The binding site on this PepSY domain-containing protein posed a mixed chemical problem: a strand offered backbone groups for hydrogen bonding, while aliphatic side chains lay among polar and charged ones. An antibody Fv had to cover the greasy surface without leaving polar groups buried and unpaired. All structures and changes in binding described here were computed, and none was checked by experiment.

Target sequence: MKLRTNIYALCALVFLMDFFAYQTNSALAADCLSSQETRQAIEAGKAKHLSAIKAAAGKVVRGDVINVKLCQGEAGLVYQLVTLSRQGAVSRLSLDARSGKLLSKGGR

Starting Fv: VH: QVQLVQSGAEVKKPGASVKVSCKASGYNLDSYSMHWVRQAPGQGLEWMGYIFSMFDTRKYNEKFKGKATMTSDTSASTAYMELSSLRSDDTAVYYCARNRFGSGLQLMYWGQGTTVTVSS VL: DIVMTQSPSTLSASVGDRVTITCKASQSISNLLAWYQQKPGKAPKLLISDASTLQSGVPSRFSGSGSGTEFTLTISSLQPDDFATYFCQQYSLLPLTFGQGTKLEIK

Computed backbone of the complex, before any changes:
């Protein structure tokens, strides 16, 4: 009796935690700003100017930037950049929009 | 929905210039690289280069450096490619194409093409 | 520049046939290869990325394989809509380069 009750409670708890984690991750895949909203965010000081973000990305990887967007993250705005190296490697960078600090780097 | 609409066909004489436009809708023009690709009659595809409007940066295929000039007008959501000193072997269909975010240089979206004919 | 060589240049086939198109790179490009379909008077359409990843909305009869220098596009059961020209494209190194094309014709 006690063992069956504990087993059911354990299974329900694990299911709820998985569901909550999934919901949280879905919220982080959120909204990206339009060109006008990006300019407004820069003018309001919520995001670094594009020249500064280009320079910050250059300190992390060498290559040409081929995509940029400004998106809402958990702790504020995040620049998402894609760069192409001279050797053809793609790097995906996330930079904190206010500080320019590297939040993540991925690649192929 | 992403859409790229190019300017109409052009007939030019040798020595002239032509400027092809590519109007983008359904996304922010300045967030993606815009590529230009040509296809001569009955031939394959040749990559000409790209422009990244947000940083006003360009990369040309060396074959087309000095021939092609890529520009953009972000307020009009339009990319341009100008070809100078046209010769008969510049006769081709010219495509604009947008890359895919995060996946590098696969050309995901294409304009309908602009036929440029250079004849005396 | 990386030269992409397709074979055959022209392929005649019937509806229902299994067809294979090959693409050879002049140097290793890992899996950084895309396949495009082009119909007369139309822009190319991206079918496959990274040698084997099918684009959303592309029929499952299309498949890609290979890495390094040799790649294949396979259509498992040819449909009337599949008669077109097919191009491979490498994106390992700039400039981007395309194969010369394979025209798939009705027999």
């Amino acid at each position: 009796m006690k063992l069956r009750t504990n087993i059911y409670a354990l299974c329900a708890l694990v299911f709820l935690m998985d569901f909550f984690a999934y919901q949280t991750n879905s919220a982080l895949a959120a909204d990206c700003l339009s060109s006008q909203e990006t300019r407004q965010a820069i003018e309001a000081g919520k995001a670094k100017h594009l020249s500064a973000i280009k320079a910050a990305a250059g300190k992390v990887v060498r290559g040409d930037v081929i995509n940029v967007k400004l998106c809402q993250g958990e702790a504020g705005l995040v620049y998402q950049l894609v760069t192409l190296s001279r050797q053809g490697a793609v790097s995906r960078l996330s930079l904190d929009a206010r500080s320019g600090k590297l939040l993540s780097k991925g690649g192929r | 929905q992403v859409q790229l609409v190019q300017s109409g066909a052009e007939v030019k004489k040798p020595g002239a210039s032509v400027k092809v436009s590519c109007k983008a809708s359904g996304y922010n023009l300045d967030s993606y690289s815009m590529h230009w690709v040509r296809q001569a009659p009955g031939q394959g595809l040749e990559w000409m280069g790209y422009i990244f409007s947000m940083f006003d940066t360009r990369k040309y295929n060396e074959k087309f450096k000095g021939k092609a000039t890529m520009t953009s007008d972000t307020s009009a959501s339009t990319a341009y490619m100008e070809l100078s000193s046209l010769r008969s072997d510049d006769t081709a269909v010219y495509y604009c194409a947008r890359n895919r975010f995060g996946s590098g240089l696969q050309l995901m979206y294409w304009g309908q093409g602009t036929t440029v004919t250079v004849s005396s | 520049d990386i030269v992409m060589t397709q074979s055959p240049s022209t392929l005649s086939a019937s509806v229902g046939d299994r067809v294979t198109i090959t693409c050879k790179a002049s140097q290793s490009i890992s899996n950084l290869l895309a396949w495009y379909q082009q119909k007369p008077g139309k822009a190319p359409k991206l079918l496959i990325s990274d040698a084997s990843t099918l684009q959303s909305g592309v029929p499952s009869r299309f498949s890609g394989s290979g890495s390094g220098t040799e790649f294949t596009l396979t259509i498992s059961s040819l449909q009337p809509d599949d008669f077109a020209t097919y191009f491979c494209q490498q994106y390992s190194l700039l400039p981007l380069t395309f194969g010369q094309g394979t025209k798939l014709e009705i027999k």

The prefixes H: and L: mark the binder's heavy and light chains, and unprefixed residues belong to the target. Numbering is sequential along each chain.

## Variant 1: H:S31Q + H:S33L

Modeling suggested that, upon H:S31Q + H:S33L, the binder lost affinity relative to the start. In CDR-H1, H:Ser31 had hydrogen-bonded to Asn67 and Val68, and H:Ser33 had paired backbones with Ile66. The variant could not be placed reliably, so crowding of the strand was only a possible cause.

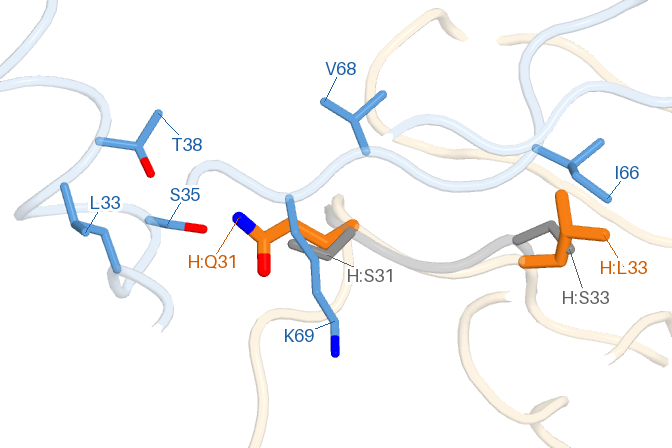
H:S31Q + H:S33L, with old side chains gray, new ones orange, and target residues, including Ile66, Val68 and Lys69, blue. Dashes in these pictures mark polar contacts in a single prediction; the description keeps to bonds found in a majority of the models.

## Variant 2: L:S92R

In the L:S92R variant, the predicted interaction was preserved. This CDR-L3 serine had grazed Gln87 and Gly88, and arginine only brushed Gly88 and Ala89, apparently too lightly to matter. The starting design remained the current lead.

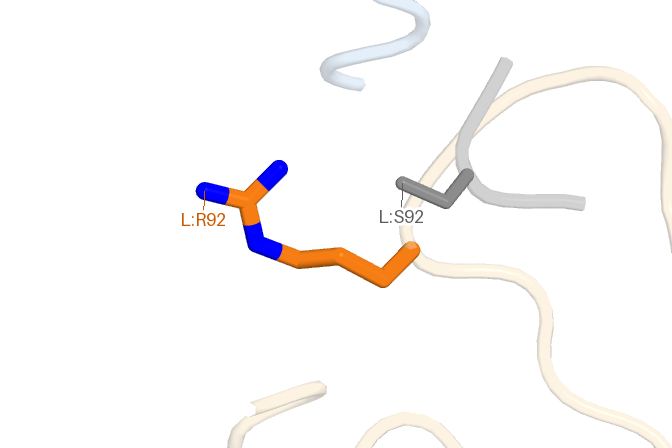
L:S92R, with no target residue near enough to draw.

## Variant 3: H:S31V + H:L105M

The prediction for H:S31V + H:L105M was that the binder would bind worse. H:Ser31 had bonded to Asn67 and Val68, while H:Leu105 in CDR-H3 had rested against Ile66 and Leu84. No trustworthy pose emerged, and neither edit could be blamed alone.

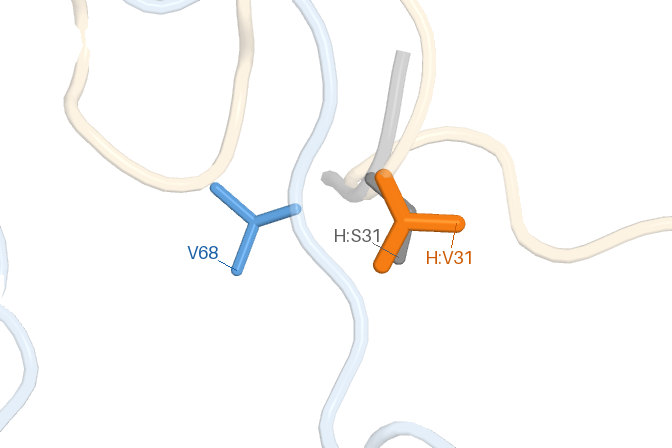
H:S31V beside target Val68.

## Variant 4: H:S31G

With H:S31G, the binder was expected to bind more tightly. Glycine gave up the serine hydroxyl's bond to the Val68 backbone but kept its main-chain bonds to Asn67 and Val68. Elsewhere, H:Asn28 gained a bond to the Ser35 backbone, and H:Ser33 stopped packing against Ile66. Glycine's small size and flexibility may have eased the loop's fit along the strand. This became the current lead.

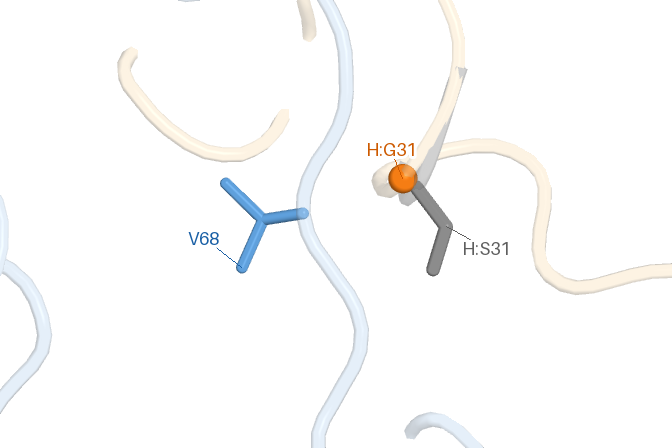
H:S31G beside target Val68.

## Variant 5: H:Y50R + L:L32D

When H:Y50R + L:L32D was introduced into the current lead, predicted binding declined sharply. H:Tyr50 in CDR-H2 had lain against Ile66, and L:Leu32 in CDR-L1 against Arg108. Although the new charges looked complementary to Asp64 and Arg108, no dependable pose was found. Burying charge in place of packing contacts may have been costly.

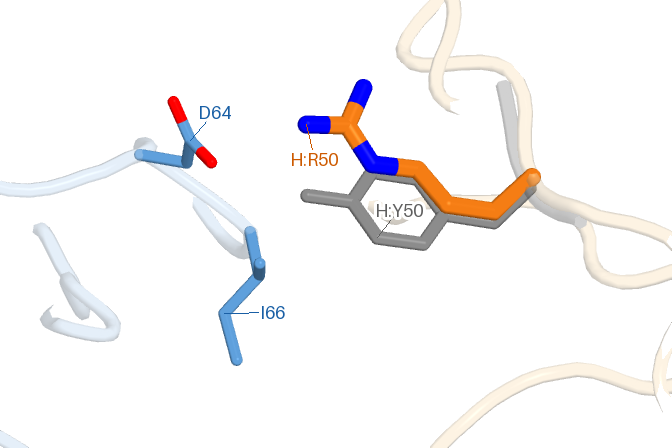
H:Y50R laid onto the earlier design's pose, near target Asp64 and Ile66.

## Variant 6: H:F52L + H:F101W

Modeling indicated that H:F52L + H:F101W raised affinity. In CDR-H2, H:Leu52 kept the phenylalanine's contacts with Val65, Ile66 and Val68 but no longer reached Asn67. In CDR-H3, H:Trp101 met the same residues as its predecessor, Asn67, Val68, Lys69, Gln80 and Val82, perhaps covering them more fully. H:Phe55 gained contact with Leu81, while the bonds from H:Asn28 to Ser35 and H:Gly31 to Asn67 disappeared. Both edits were carried forward, their separate contributions unknown.

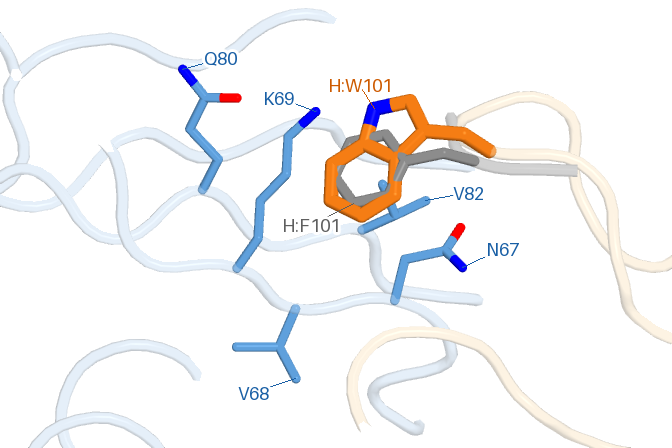
H:F101W among target Asn67, Val68, Lys69, Gln80 and Val82.

## Variant 7: H:R100M

In the H:R100M variant, the computed interaction was essentially unchanged. Arginine and methionine alike only skimmed Asn67, suggesting that this CDR-H3 side chain contributed little. The edit was not kept.

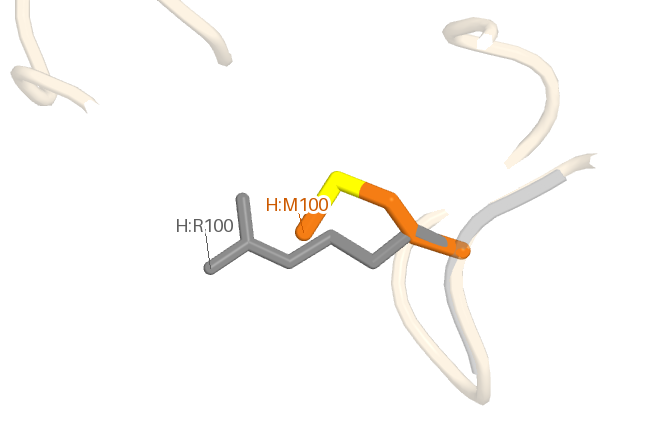
H:R100M, with no target residue close enough to show.

## Variant 8: H:G31M + H:K59N

Given H:G31M + H:K59N, the binder was predicted to bind worse. H:Met31 retained the backbone pairing with Val68 and added packing against Val68 and Lys69. In CDR-H2, however, H:Lys59 had formed a salt bridge with Asp64, which the shorter, neutral asparagine scarcely reached. The lost ion pair, added bulk in CDR-H1, or both could have been responsible.

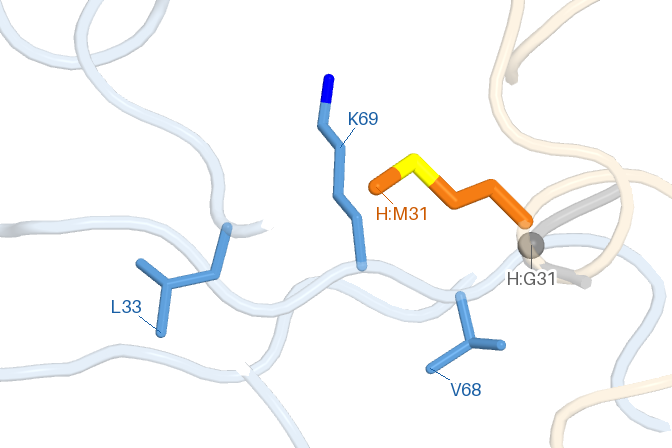
H:G31M near target Leu33, Val68 and Lys69.

## Variant 9: H:S33G + H:G102E

With H:S33G + H:G102E, the binder was expected to bind about as tightly. H:Gly33 kept the backbone pairing with Ile66 and added a bond to Asn67. In CDR-H3, H:Glu102 kept the main-chain bond to Arg92 without forming a salt bridge, and lost the bond to Asn67. New backbone bonds from H:Arg100 and H:Trp101 to Asn67, plus H:Tyr50 packing against Ile66, may have compensated. Neither edit was kept.

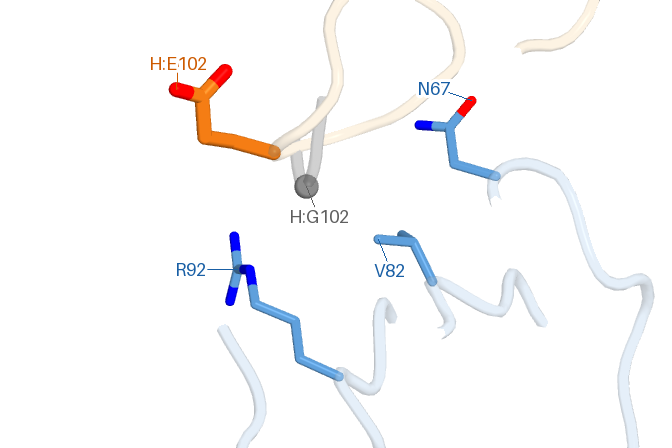
H:G102E near target Asn67, Val82 and Arg92.

## Variant 10: H:M54A + H:G102T

When H:M54A + H:G102T was introduced, modeled binding held steady. Alanine in CDR-H2 largely surrendered methionine's packing against Leu50 and Val68, and H:Thr102 kept the backbone bond to Arg92 but not to Asn67. H:Ser33 gained packing against Ile66 and bonds to Ile66 and Asn67, possibly offsetting those losses. The current lead stayed as it was.

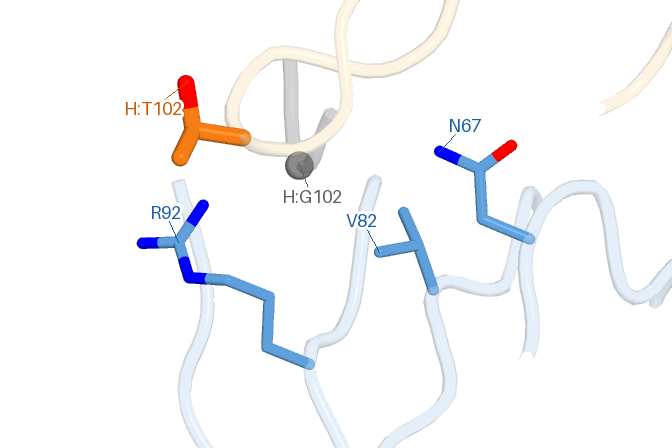
H:G102T near target Asn67, Val82 and Arg92.

## Variant 11: H:S33L + H:W101E

Modeling suggested that H:S33L + H:W101E cost the binder affinity. H:Leu33 touched Ile66 but lost the backbone pairing, and H:Glu101 traded broad aromatic packing for a salt bridge with Lys69. H:Asn99 and H:Gly102 lost their bonds to Asn67, and H:Leu105 left Ile66. The ion pair and new Asn67 contacts from H:Gly31 and H:Tyr32 apparently could not make up the difference.

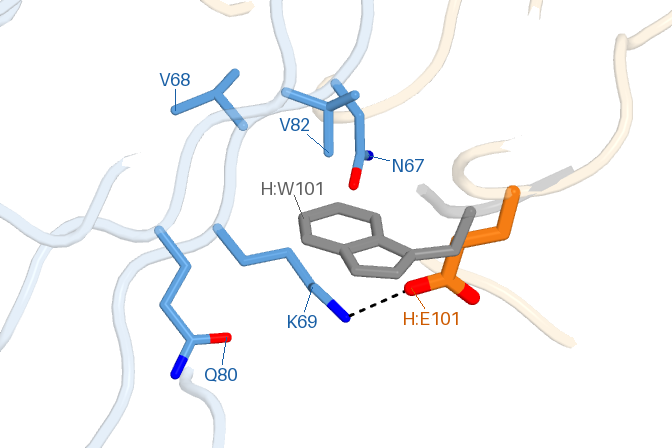
H:W101E among target Asn67, Val68, Lys69, Gln80 and Val82.

## Variant 12: H:N99W + H:L105H

In the H:N99W + H:L105H variant, the predicted interaction was greatly weakened. Within CDR-H3, H:Asn99 had hydrogen-bonded to Asn67, and H:Leu105 had covered Ile66 and Leu84. A bulky ring at the polar contact and a polar ring at the greasy one were plausible mismatches, but the pose was too uncertain to tell.

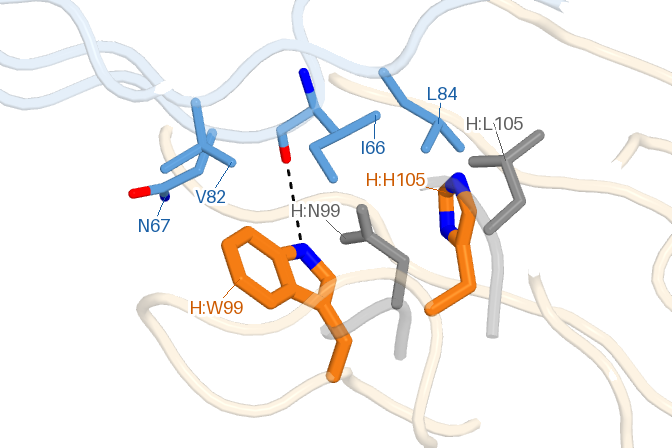
H:N99W + H:L105H near target Ile66, Asn67, Val82 and Leu84.

## Variant 13: H:F55M

The calculation for H:F55M was that the binder would bind about equally well. Methionine in this CDR-H2 position lost contact with Lys54 but still met Leu50, Val65, Val68 and Leu81, suggesting that hydrophobic bulk mattered more than aromaticity. Phenylalanine was retained.

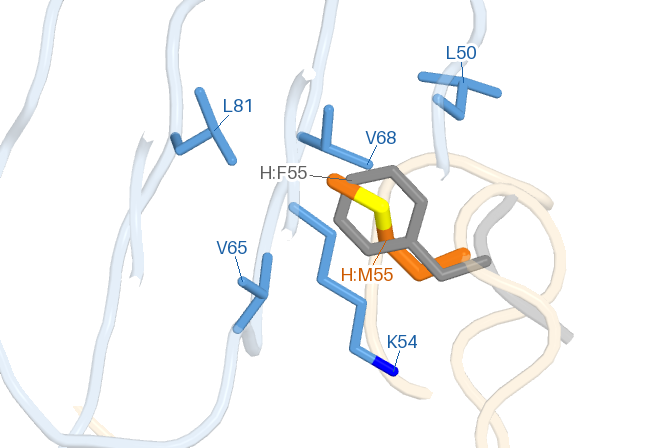
H:F55M among target Leu50, Lys54, Val65, Val68 and Leu81.

## Variant 14: H:S33T + L:S92R

With H:S33T + L:S92R, the binder was expected to bind much more tightly. H:Thr33 kept the backbone pairing with Ile66 and added packing against it, plausibly through its extra methyl group. L:Arg92 replaced the serine's backbone pairing with Gly88 by a bond to the Gln87 backbone, and H:Gly31 regained its bond to Asn67. L:S92R alone had been neutral, which hinted at a role for threonine, but that comparison involved an earlier design with different contacts. Both edits entered the current lead.

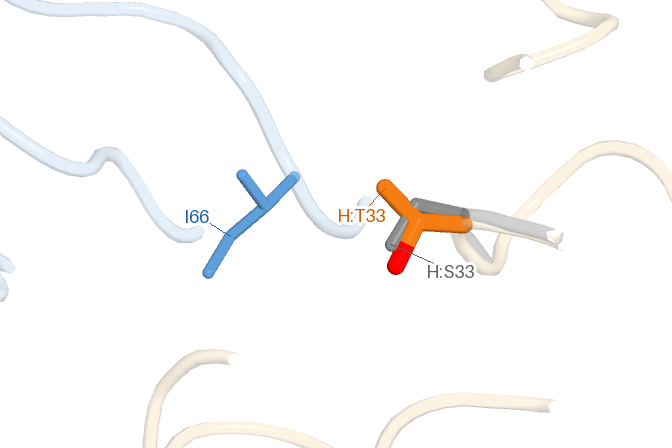
H:S33T beside target Ile66.

## Variant 15: H:N99D

When H:N99D was introduced into the current lead, computed binding stayed about level. Aspartate, similar in size to asparagine and also a hydrogen-bond acceptor, kept the bond to Asn67, although H:Gly31 lost its own bond to that residue. The edit was not kept.

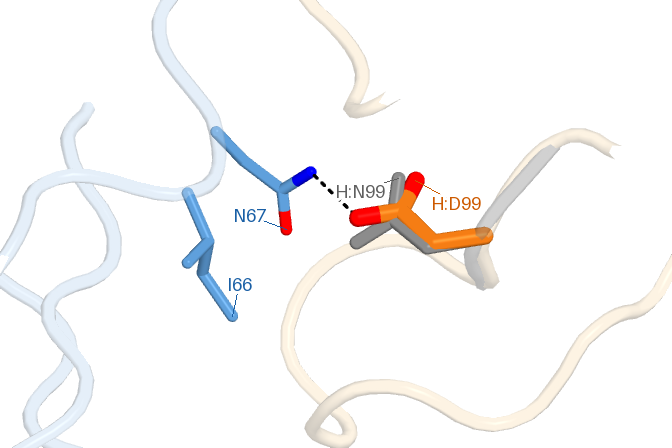
H:N99D near target Ile66 and Asn67.

## The resulting design and the target's preferences

Variant 14 was the best overall, carrying H:S31G + H:S33T + H:F52L + H:F101W + L:S92R. It was predicted to bind far better than the start, with a confidently modeled interface.

Final Fv: VH: QVQLVQSGAEVKKPGASVKVSCKASGYNLDGYTMHWVRQAPGQGLEWMGYILSMFDTRKYNEKFKGKATMTSDTSASTAYMELSSLRSDDTAVYYCARNRWGSGLQLMYWGQGTTVTVSS VL: DIVMTQSPSTLSASVGDRVTITCKASQSISNLLAWYQQKPGKAPKLLISDASTLQSGVPSRFSGSGSGTEFTLTISSLQPDDFATYFCQQYRLLPLTFGQGTKLEIK

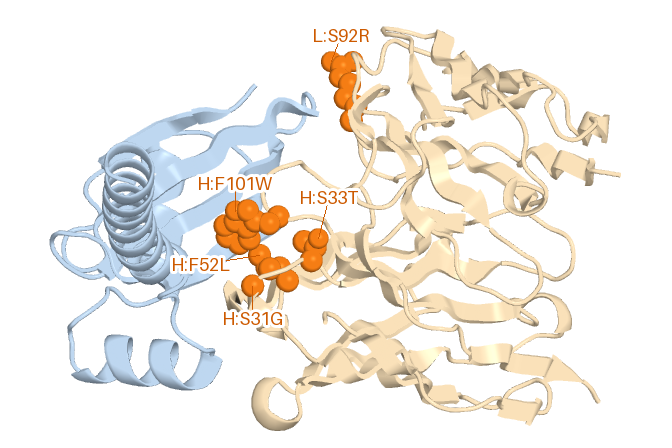
The whole final complex, with the target pale blue, the binder pale orange, and side chains changed from the start as orange spheres.

The predictions favored a binder that paired its CDR-H1 backbone with the strand from Ile66 to Val68, using glycine at H:31 and a small residue at H:33, threonine in the best design. Hydrophobic side chains surrounded that pairing: leucine at H:52 against Val65 and Ile66, phenylalanine or methionine at H:55 toward Leu50, a large aromatic at H:101 over Lys69 and Val82, and leucine at H:105 against Ile66 and Leu84. The favored polar partners were asparagine or aspartate at H:99 for Asn67, lysine at H:59 for Asp64 and, less certainly, arginine at L:92 for the Gln87 backbone. Positions H:54, H:100 and H:102 tolerated the replacements tried.

The predictions argued against larger residues at H:31, leucine at H:33, bulk at H:99, removing the H:59 charge, and charged or polar replacements for packing residues at H:50, H:101, H:105 and L:32. Each of these cautions came from paired edits, so the cost of any single one remained uncertain.